# Minibinder design against archemetzincin

Target, a bacterial archemetzincin: MTPRVVEIVPLNISDKDLMSAIAAEITRIFPFQCRVGATERLPAELLDEKRGQYHATRILEHLAASDRTSFRVLGVTTLDIFTPILRYVFGEAMLEGRAALVSTYRLSTAPSGDDSPSNRSVFVSRVLKECIHELSHTFGLTHCDDPACVMAASLDMTHIDAKSTQLCYYCRIMLKDELNKN

Starting binder: NEEQEEEFEEFKNGLIEVIKELMEEKGVDEEKKKELNELIRELEAVELVDYESSKRELIKLYDKAQKKLGGRWF

In silico complex, binder last:
């Protein structure tokens, strides 16, 4: 019997400490094993050259189509992503599907790349929140009205900073229901 | 203000377009099509009263439609 495993797929990103932090948080929040897969490069044909951005949905399709044995796949990239609806997004996920995606491109604290411990801590916190958020969508969770819940819709950085990585009481119940599917 | 009004309408119309495209792509049955078209009409009817709460209303309706379609969330 193979345990359910969430695979993190680093896409054009070499930040190993960040991947480890994401894996640890996933294991803390969800009842699944988590592993960091091999670093991959996004196919050039997924780039929208005029925008300088990758289409988030196409990345999700790429991840979902790959020959993987993992229960869920979470792509994490430094590259900028967009959808037709929004000029940019922090992430996207397939509803009750196999794949989720987070971009760190717009989550940094400063344009200058300030690596101070406090800036790094805020950056990592934001990435963790978005990873838990997008992965939760793959289990069937929708957006939550509680602005402190990780499932609150976050359209800008202020929204992300207001929430934690924790599912609220109601979302935790809904997750259990979705995972049991009677 | 006018900038918020334009951004809101673009957001609303973008959500509606995604729902319509996915309906065609997946080929929904007549009962589901009726339900989704009703949700689209509800989306179209949302007016900008308060920017944050009006956008949350759009997101709630979008979530309902995507749940029926097996679509995508952000």
């Amino acid at each position: 019997m193979t345990p359910r495993v969430v695979e993190i797929v680093p896409l054009n990103i070499s930040d190993k400490d960040l991947m480890s932090a994401i894996a640890a948080e996933i294991t803390r929040i969800f009842p699944f094993q988590c592993r960091v897969g091999a670093t991959e490069r996004l196919p050039a044909e997924l780039l929208d050259e005029k925008r300088g951005q990758y289409h988030a949905t196409r990345i999700l399709e790429h991840l979902a189509a790959s020959d993987r044995t993992s229960f869920r796949v979470l792509g994490v990239t430094t590259l900028d992503i967009f959808t037709p609806i929004l000029r940019y997004v922090f992430g996207e996920a397939m509803l009750e599907g196999r794949a989720a995606l987070v971009s760190t491109y717009r989550l940094s604290t400063a344009p200058s790349g300030d690596d101070s411990p406090s800036n790094r801590s805020v950056f990592v916190s934001r990435v963790l929140k978005e990873c838990i958020h997008e992965l939760s969508h793959t289990f069937g969770l929708t957006h939550c009205d509680d602005p402190a819940c990780v499932m609150a819709a976050s359209l800008d950085m202020t929204h992300i900073d207001a929430k934690s990585t924790q599912l609220c009481y109601y979302c935790r119940i809904m997750l259990k229901d979705e995972l049991n599917k009677n | 203000n006018e900038e918020q009004e334009e951004e809101f309408e673009e957001f609303k119309n973008g959500l509606i377009e995604v729902i319509k495209e996915l309906m065609e792509e997946k080929g929904v049955d007549e009962e589901k099509k009726k339900e989704l078209n009703e949700l689209i009409r509800e989306l179209e009817a949302v007016e900008l009263v308060d920017y944050e709460s009006s956008k949350r209303e759009l997101i709630k309706l979008y979530d309902k439609a995507q749940k029926k379609l097996g679509g995508r969330w952000f």

All structures here are predictions, and every effect on binding was judged by computation, not measured.

## Candidate 1

L15->K/K60->Q ranked far worse than the starting binder, which remained the working design. Binder L15 had rested against target I85, and binder K60 had formed a salt bridge with target D145. The candidate could not be placed reliably, so its contacts are unknown. Putting charge at a hydrophobic contact and neutralizing a salt bridge are both plausible causes.

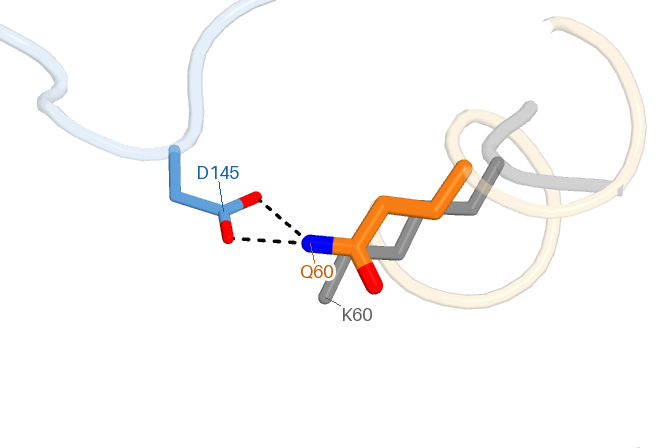
Binder K60->Q near target D145, with the old side chain gray, the new one orange and target residues blue, as in all the close-ups. The close-ups each come from a single predicted structure, whose polar contacts are dashed; the discussion ignores those that don't recur across predictions.

## Candidate 2

Q66->R/R72->F is expected to hurt binding and was dropped. Binder R72 had hydrogen-bonded to target T57 and paired with target E92. Phenylalanine lay against both, plus target L60 and M94, but could supply neither polar interaction, which may explain the decline. Binder position 66 still only grazed target L95, and binder K67 lost its salt bridge to target E178.

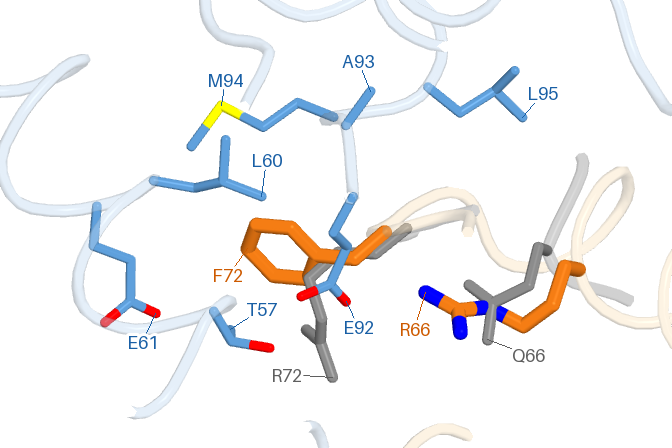
Binder R72->F and Q66->R with target T57, L60, E92, M94 and L95.

## Candidate 3

G14->Y/Y62->M/R72->S ranked worse and was set aside. The new binder Y14 reached target P84 and I85, but binder L15, V18 and position 62 all lost hold of I85, suggesting that the bulky ring displaced its neighbors. Binder S72 hydrogen-bonded to target E92 but gave up the salt bridge and the contact with target T57.

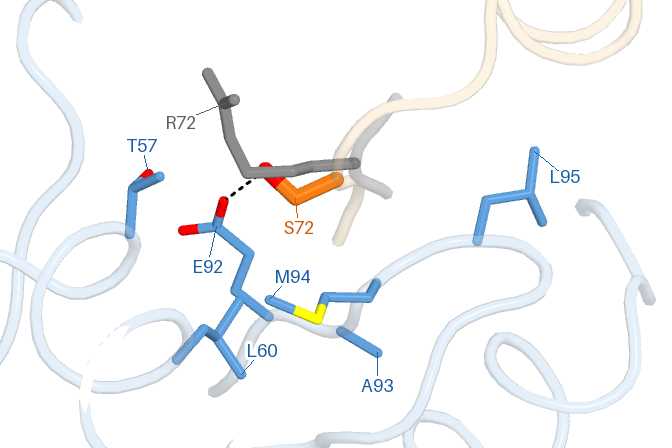
Binder R72->S near target T57 and E92.

## Candidate 4

K60->R/G70->N/F74->R was computed to be unfavorable and was not kept. Despite retaining its charge, binder R60 lost the salt bridge to target D145. The binder's terminal F74 had touched target L155 and hydrogen-bonded through its backbone to target H133, H137 and H143, whereas arginine found no lasting partner. Position 70 remained marginal, so the other replacements seem likelier causes.

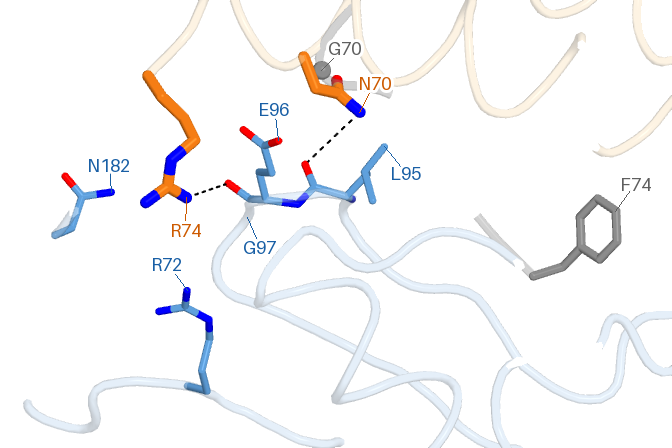
Binder F74->R and G70->N near target L95, E96 and G97, with the old binder laid onto the new pose.

## Candidate 5

V18->L/Q66->M/G71->R ranked below the working design, which stood. Binder L18 kept the contact with target I85, and M66 stayed peripheral. The backbone hydrogen bond from binder G71 to target L95 disappeared, as did that from binder F74 to target H133. Glycine may allow a tail conformation that arginine adopts less easily.

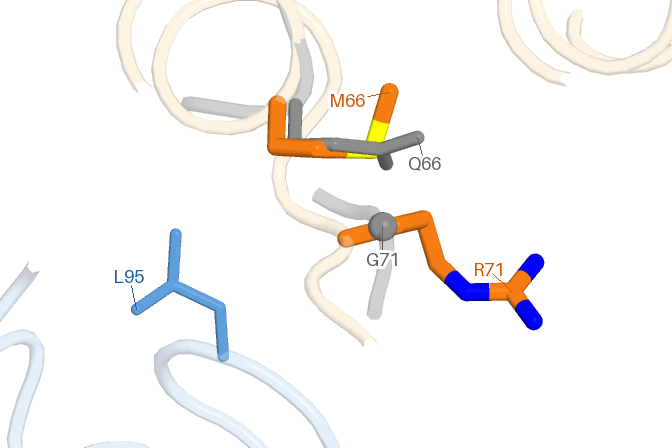
Binder G71->R and Q66->M beside target L95.

## Candidate 6

G71->D/F74->Y is expected to hurt binding greatly and was discarded. Both replacements altered tail residues whose backbones had bonded to the target, at L95 and the histidines respectively. No dependable pose emerged, so contacts cannot distinguish the loss of glycine's flexibility from the added charge or hydroxyl.

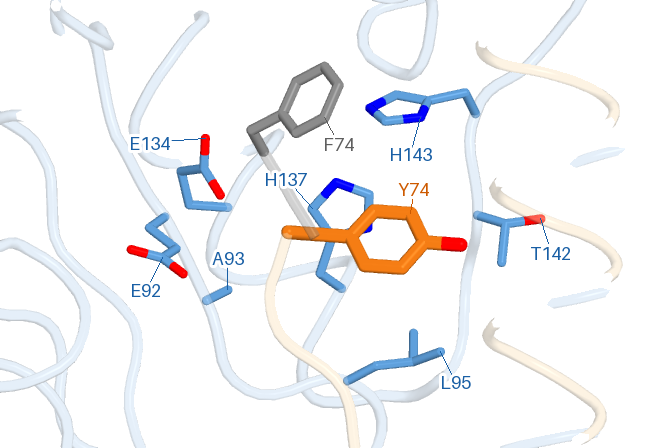
Binder F74->Y with target residues including E134, H137 and H143.

## Candidate 7

K55->M/Q66->N ranked better and became the working design. In binder helix 3, K55 had only brushed target L155, while methionine settled against it. An uncharged, flexible side chain suits that leucine and probably helped, since binder N66 remained as peripheral as glutamine. Elsewhere, binder K67 gained contact with target T142, and binder F74 left target L155.

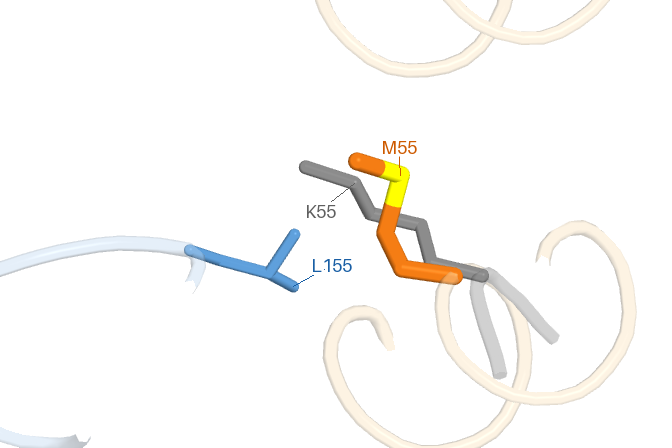
Binder K55->M beside target L155.

## Candidate 8

F11->Q/F74->A was computed to be strongly unfavorable, and both phenylalanines were retained. Binder F11 had covered target I85 and L86, and binder F74 also touched I85 in the working design. The candidate's placement was too uncertain to interpret, but removing both rings plausibly left too little hydrophobic surface for this target loop.

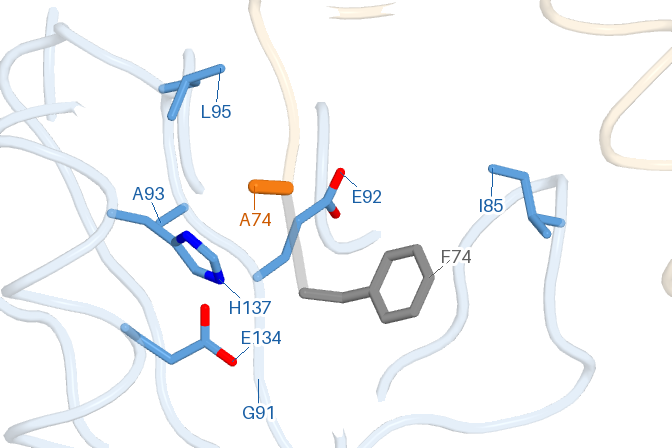
Binder F74->A with target residues including I85, E134 and H137.

## Candidate 9

V18->L/N66->Y ranked worse and was not carried forward. Binder Y66 lay against target L95 and hydrogen-bonded to its backbone, but binder W73 lost contact with target L95 and T142. Binder L18 also had less contact with target I85 than valine had. The new tyrosine contacts may have come at the tail's expense.

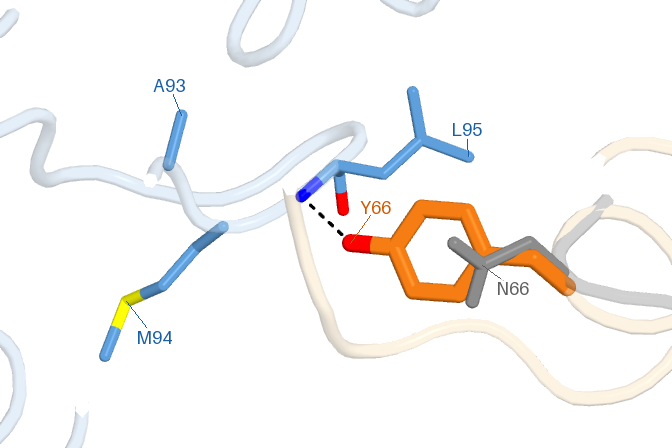
Binder N66->Y near target A93, M94 and L95.

## Candidate 10

I59->M/G70->E is expected to hurt substantially, so the working design was unchanged. Binder I59 had spanned target H143 and A153, while methionine kept only H143. Binder E70 brought a negative charge close to target E96, where glycine had carried none. Repulsion and a poorer fit could both have contributed.

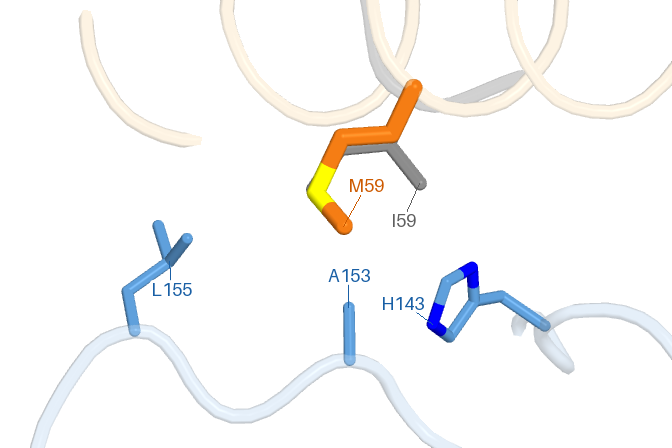
Binder I59->M near target H143, A153 and L155.

## Candidate 11

M55->A/K60->R was computed to be unfavorable and was dropped. Binder A55 scarcely reached target L155, undoing methionine's contact. As in candidate 4, binder R60 failed to pair with target D145, suggesting that this salt bridge depends on lysine's geometry as well as its charge.

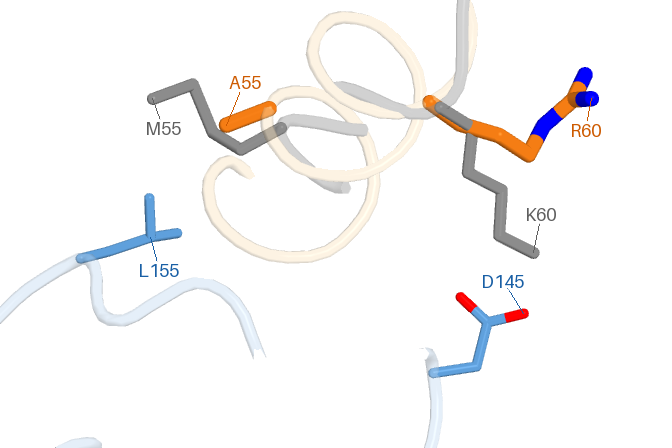
Binder M55->A and K60->R with target L155 and D145.

## Candidate 12

E10->D/I59->S ranked far worse and was discarded. Binder E10 had formed a salt bridge with target R87, and binder I59 had sat against target H143 and A153. The model gave no trustworthy placement. Aspartate has less reach and serine little hydrophobic surface, so either could have been responsible.

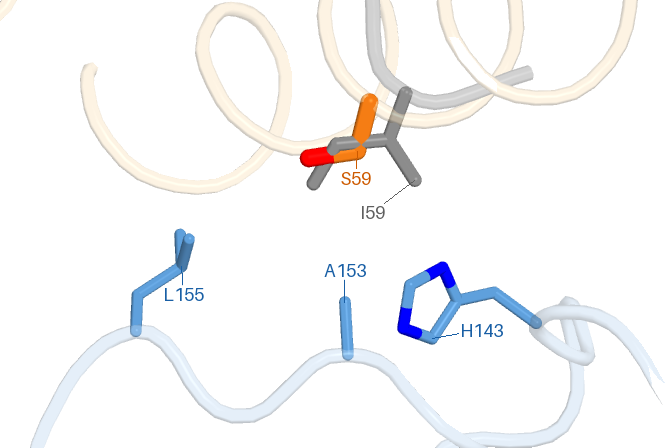
Binder I59->S near target H143, A153 and L155.

## Candidate 13

G14->A/L61->I/W73->L ranked far better and became the working design. Binder A14 made firm contact with target I85, which glycine had only skimmed, and alanine also generally stabilizes helices. Binder position 61 had no lasting target contact before or after.

The binder's tail rearranged. W73 had bonded to the backbone of target A93 and lain against target L95, H137 and residues 140–142, whereas L73 merely brushed target E92. Binder G71 lost its backbone bond to target L95, and binder F74 moved toward target T57. These contacts do not readily explain so large a gain, and no replacement can be credited alone.

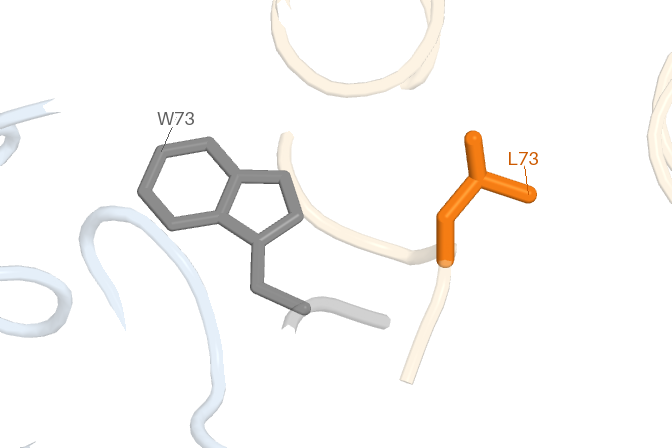
Binder W73->L, with the old binder laid onto the new pose and no target residue close enough to draw.

## Candidate 14

E3->Q/D63->S is expected to hurt and was not adopted. Binder D63 had hydrogen-bonded to both the side chain and backbone of target H143, while serine kept only the side-chain bond. Binder position 3 lost a faint contact with target R87. The pose shifted and the salt bridge from binder E10 to R87 broke, suggesting that D63 helps position the binder.

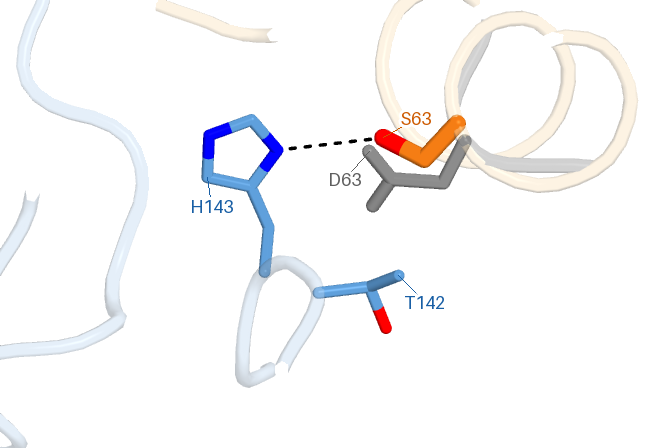
Binder D63->S with target T142 and H143.

## Candidate 15

R56->Y/F74->M ranked about the same, and the working design stayed. Binder Y56 preserved arginine's hydrogen bond to the backbone of target A153 and added side-chain contact with target A153 and L155. Binder M74 kept most of phenylalanine's contacts, around target T57, L60, E92 and M94. The replacements may each have mattered little, or may have offset one another.

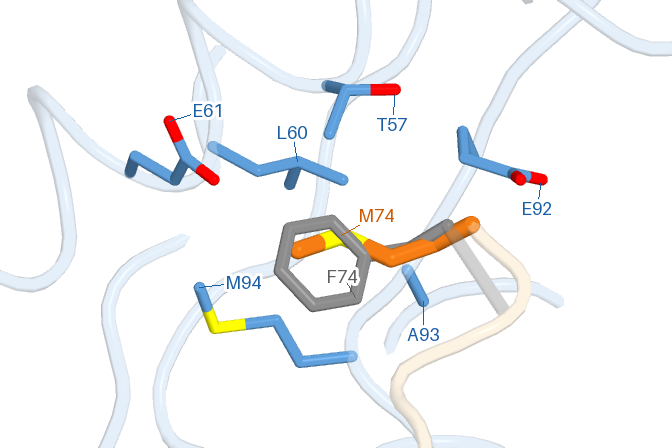
Binder F74->M among target T57, L60, E92 and M94.

## Candidate 16

L15->M/R56->F is expected to help, and both replacements were kept. Binder M15 maintained the contact with target I85. Binder F56 traded the hydrogen bond to target A153 for ring contacts with target A153, L155 and H159. That surface appears to suit an aromatic, although tyrosine brought no net gain in candidate 15 and neither ring was tested alone. The binder's tail also returned, with G71 bonding to target L95 and F74 to the target histidines.

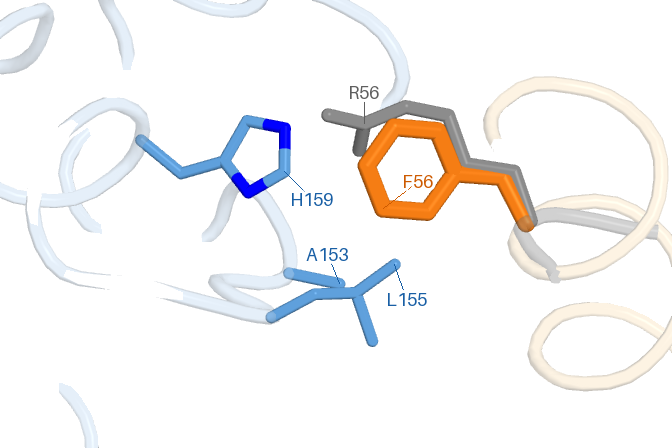
Binder R56->F against target A153, L155 and H159.

## The final design

Candidate 16 was the best overall, ranking far better than the start with a confidently predicted interface. It carried G14->A/L15->M/K55->M/R56->F/L61->I/Q66->N/W73->L.

Final binder: NEEQEEEFEEFKNAMIEVIKELMEEKGVDEEKKKELNELIRELEAVELVDYESSMFELIKIYDKANKKLGGRLF

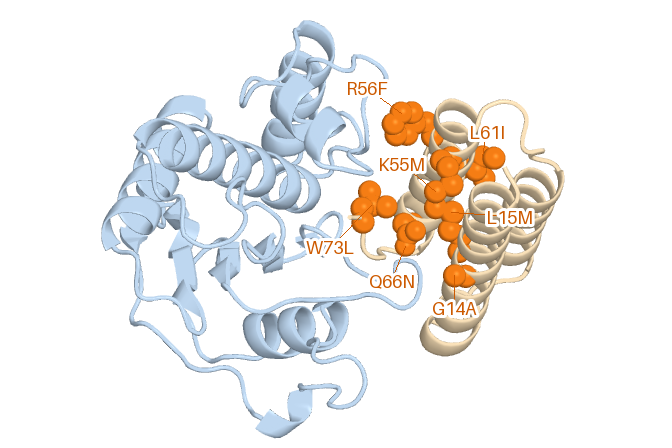
The final complex, with the target pale blue, the binder pale orange and side chains that differ from the start as orange spheres.

## What the target wants

Although no replacement was tested alone, the predictions favor covering two largely hydrophobic target patches. Around target I85 and L86, they favor binder F11, a small A14, nonpolar M15 and V18, and Y62. Around target A153, L155 and H159, they favor binder M55, aromatic F56 and branched I59.

The favored polar contacts join binder E10 to target R87, binder K60 to target D145, binder D63 to target H143, and binder K67 to target E96 and E178.

In the binder's tail, the predictions favor flexible G71, R72 for target T57 and E92, leucine at 73 and a hydrophobic residue at 74. The final model bonded this tail's backbone to target A93, L95, H133, H137 and H143, though its placement varied between candidates.

Binder changes to avoid, judging from the combinations that ranked worse, are polar residues at 11, 15 or 59, bulk at 14, leucine at 18, arginine at 60, an acid at 70, charge at 71, and alanine, arginine or tyrosine at 74.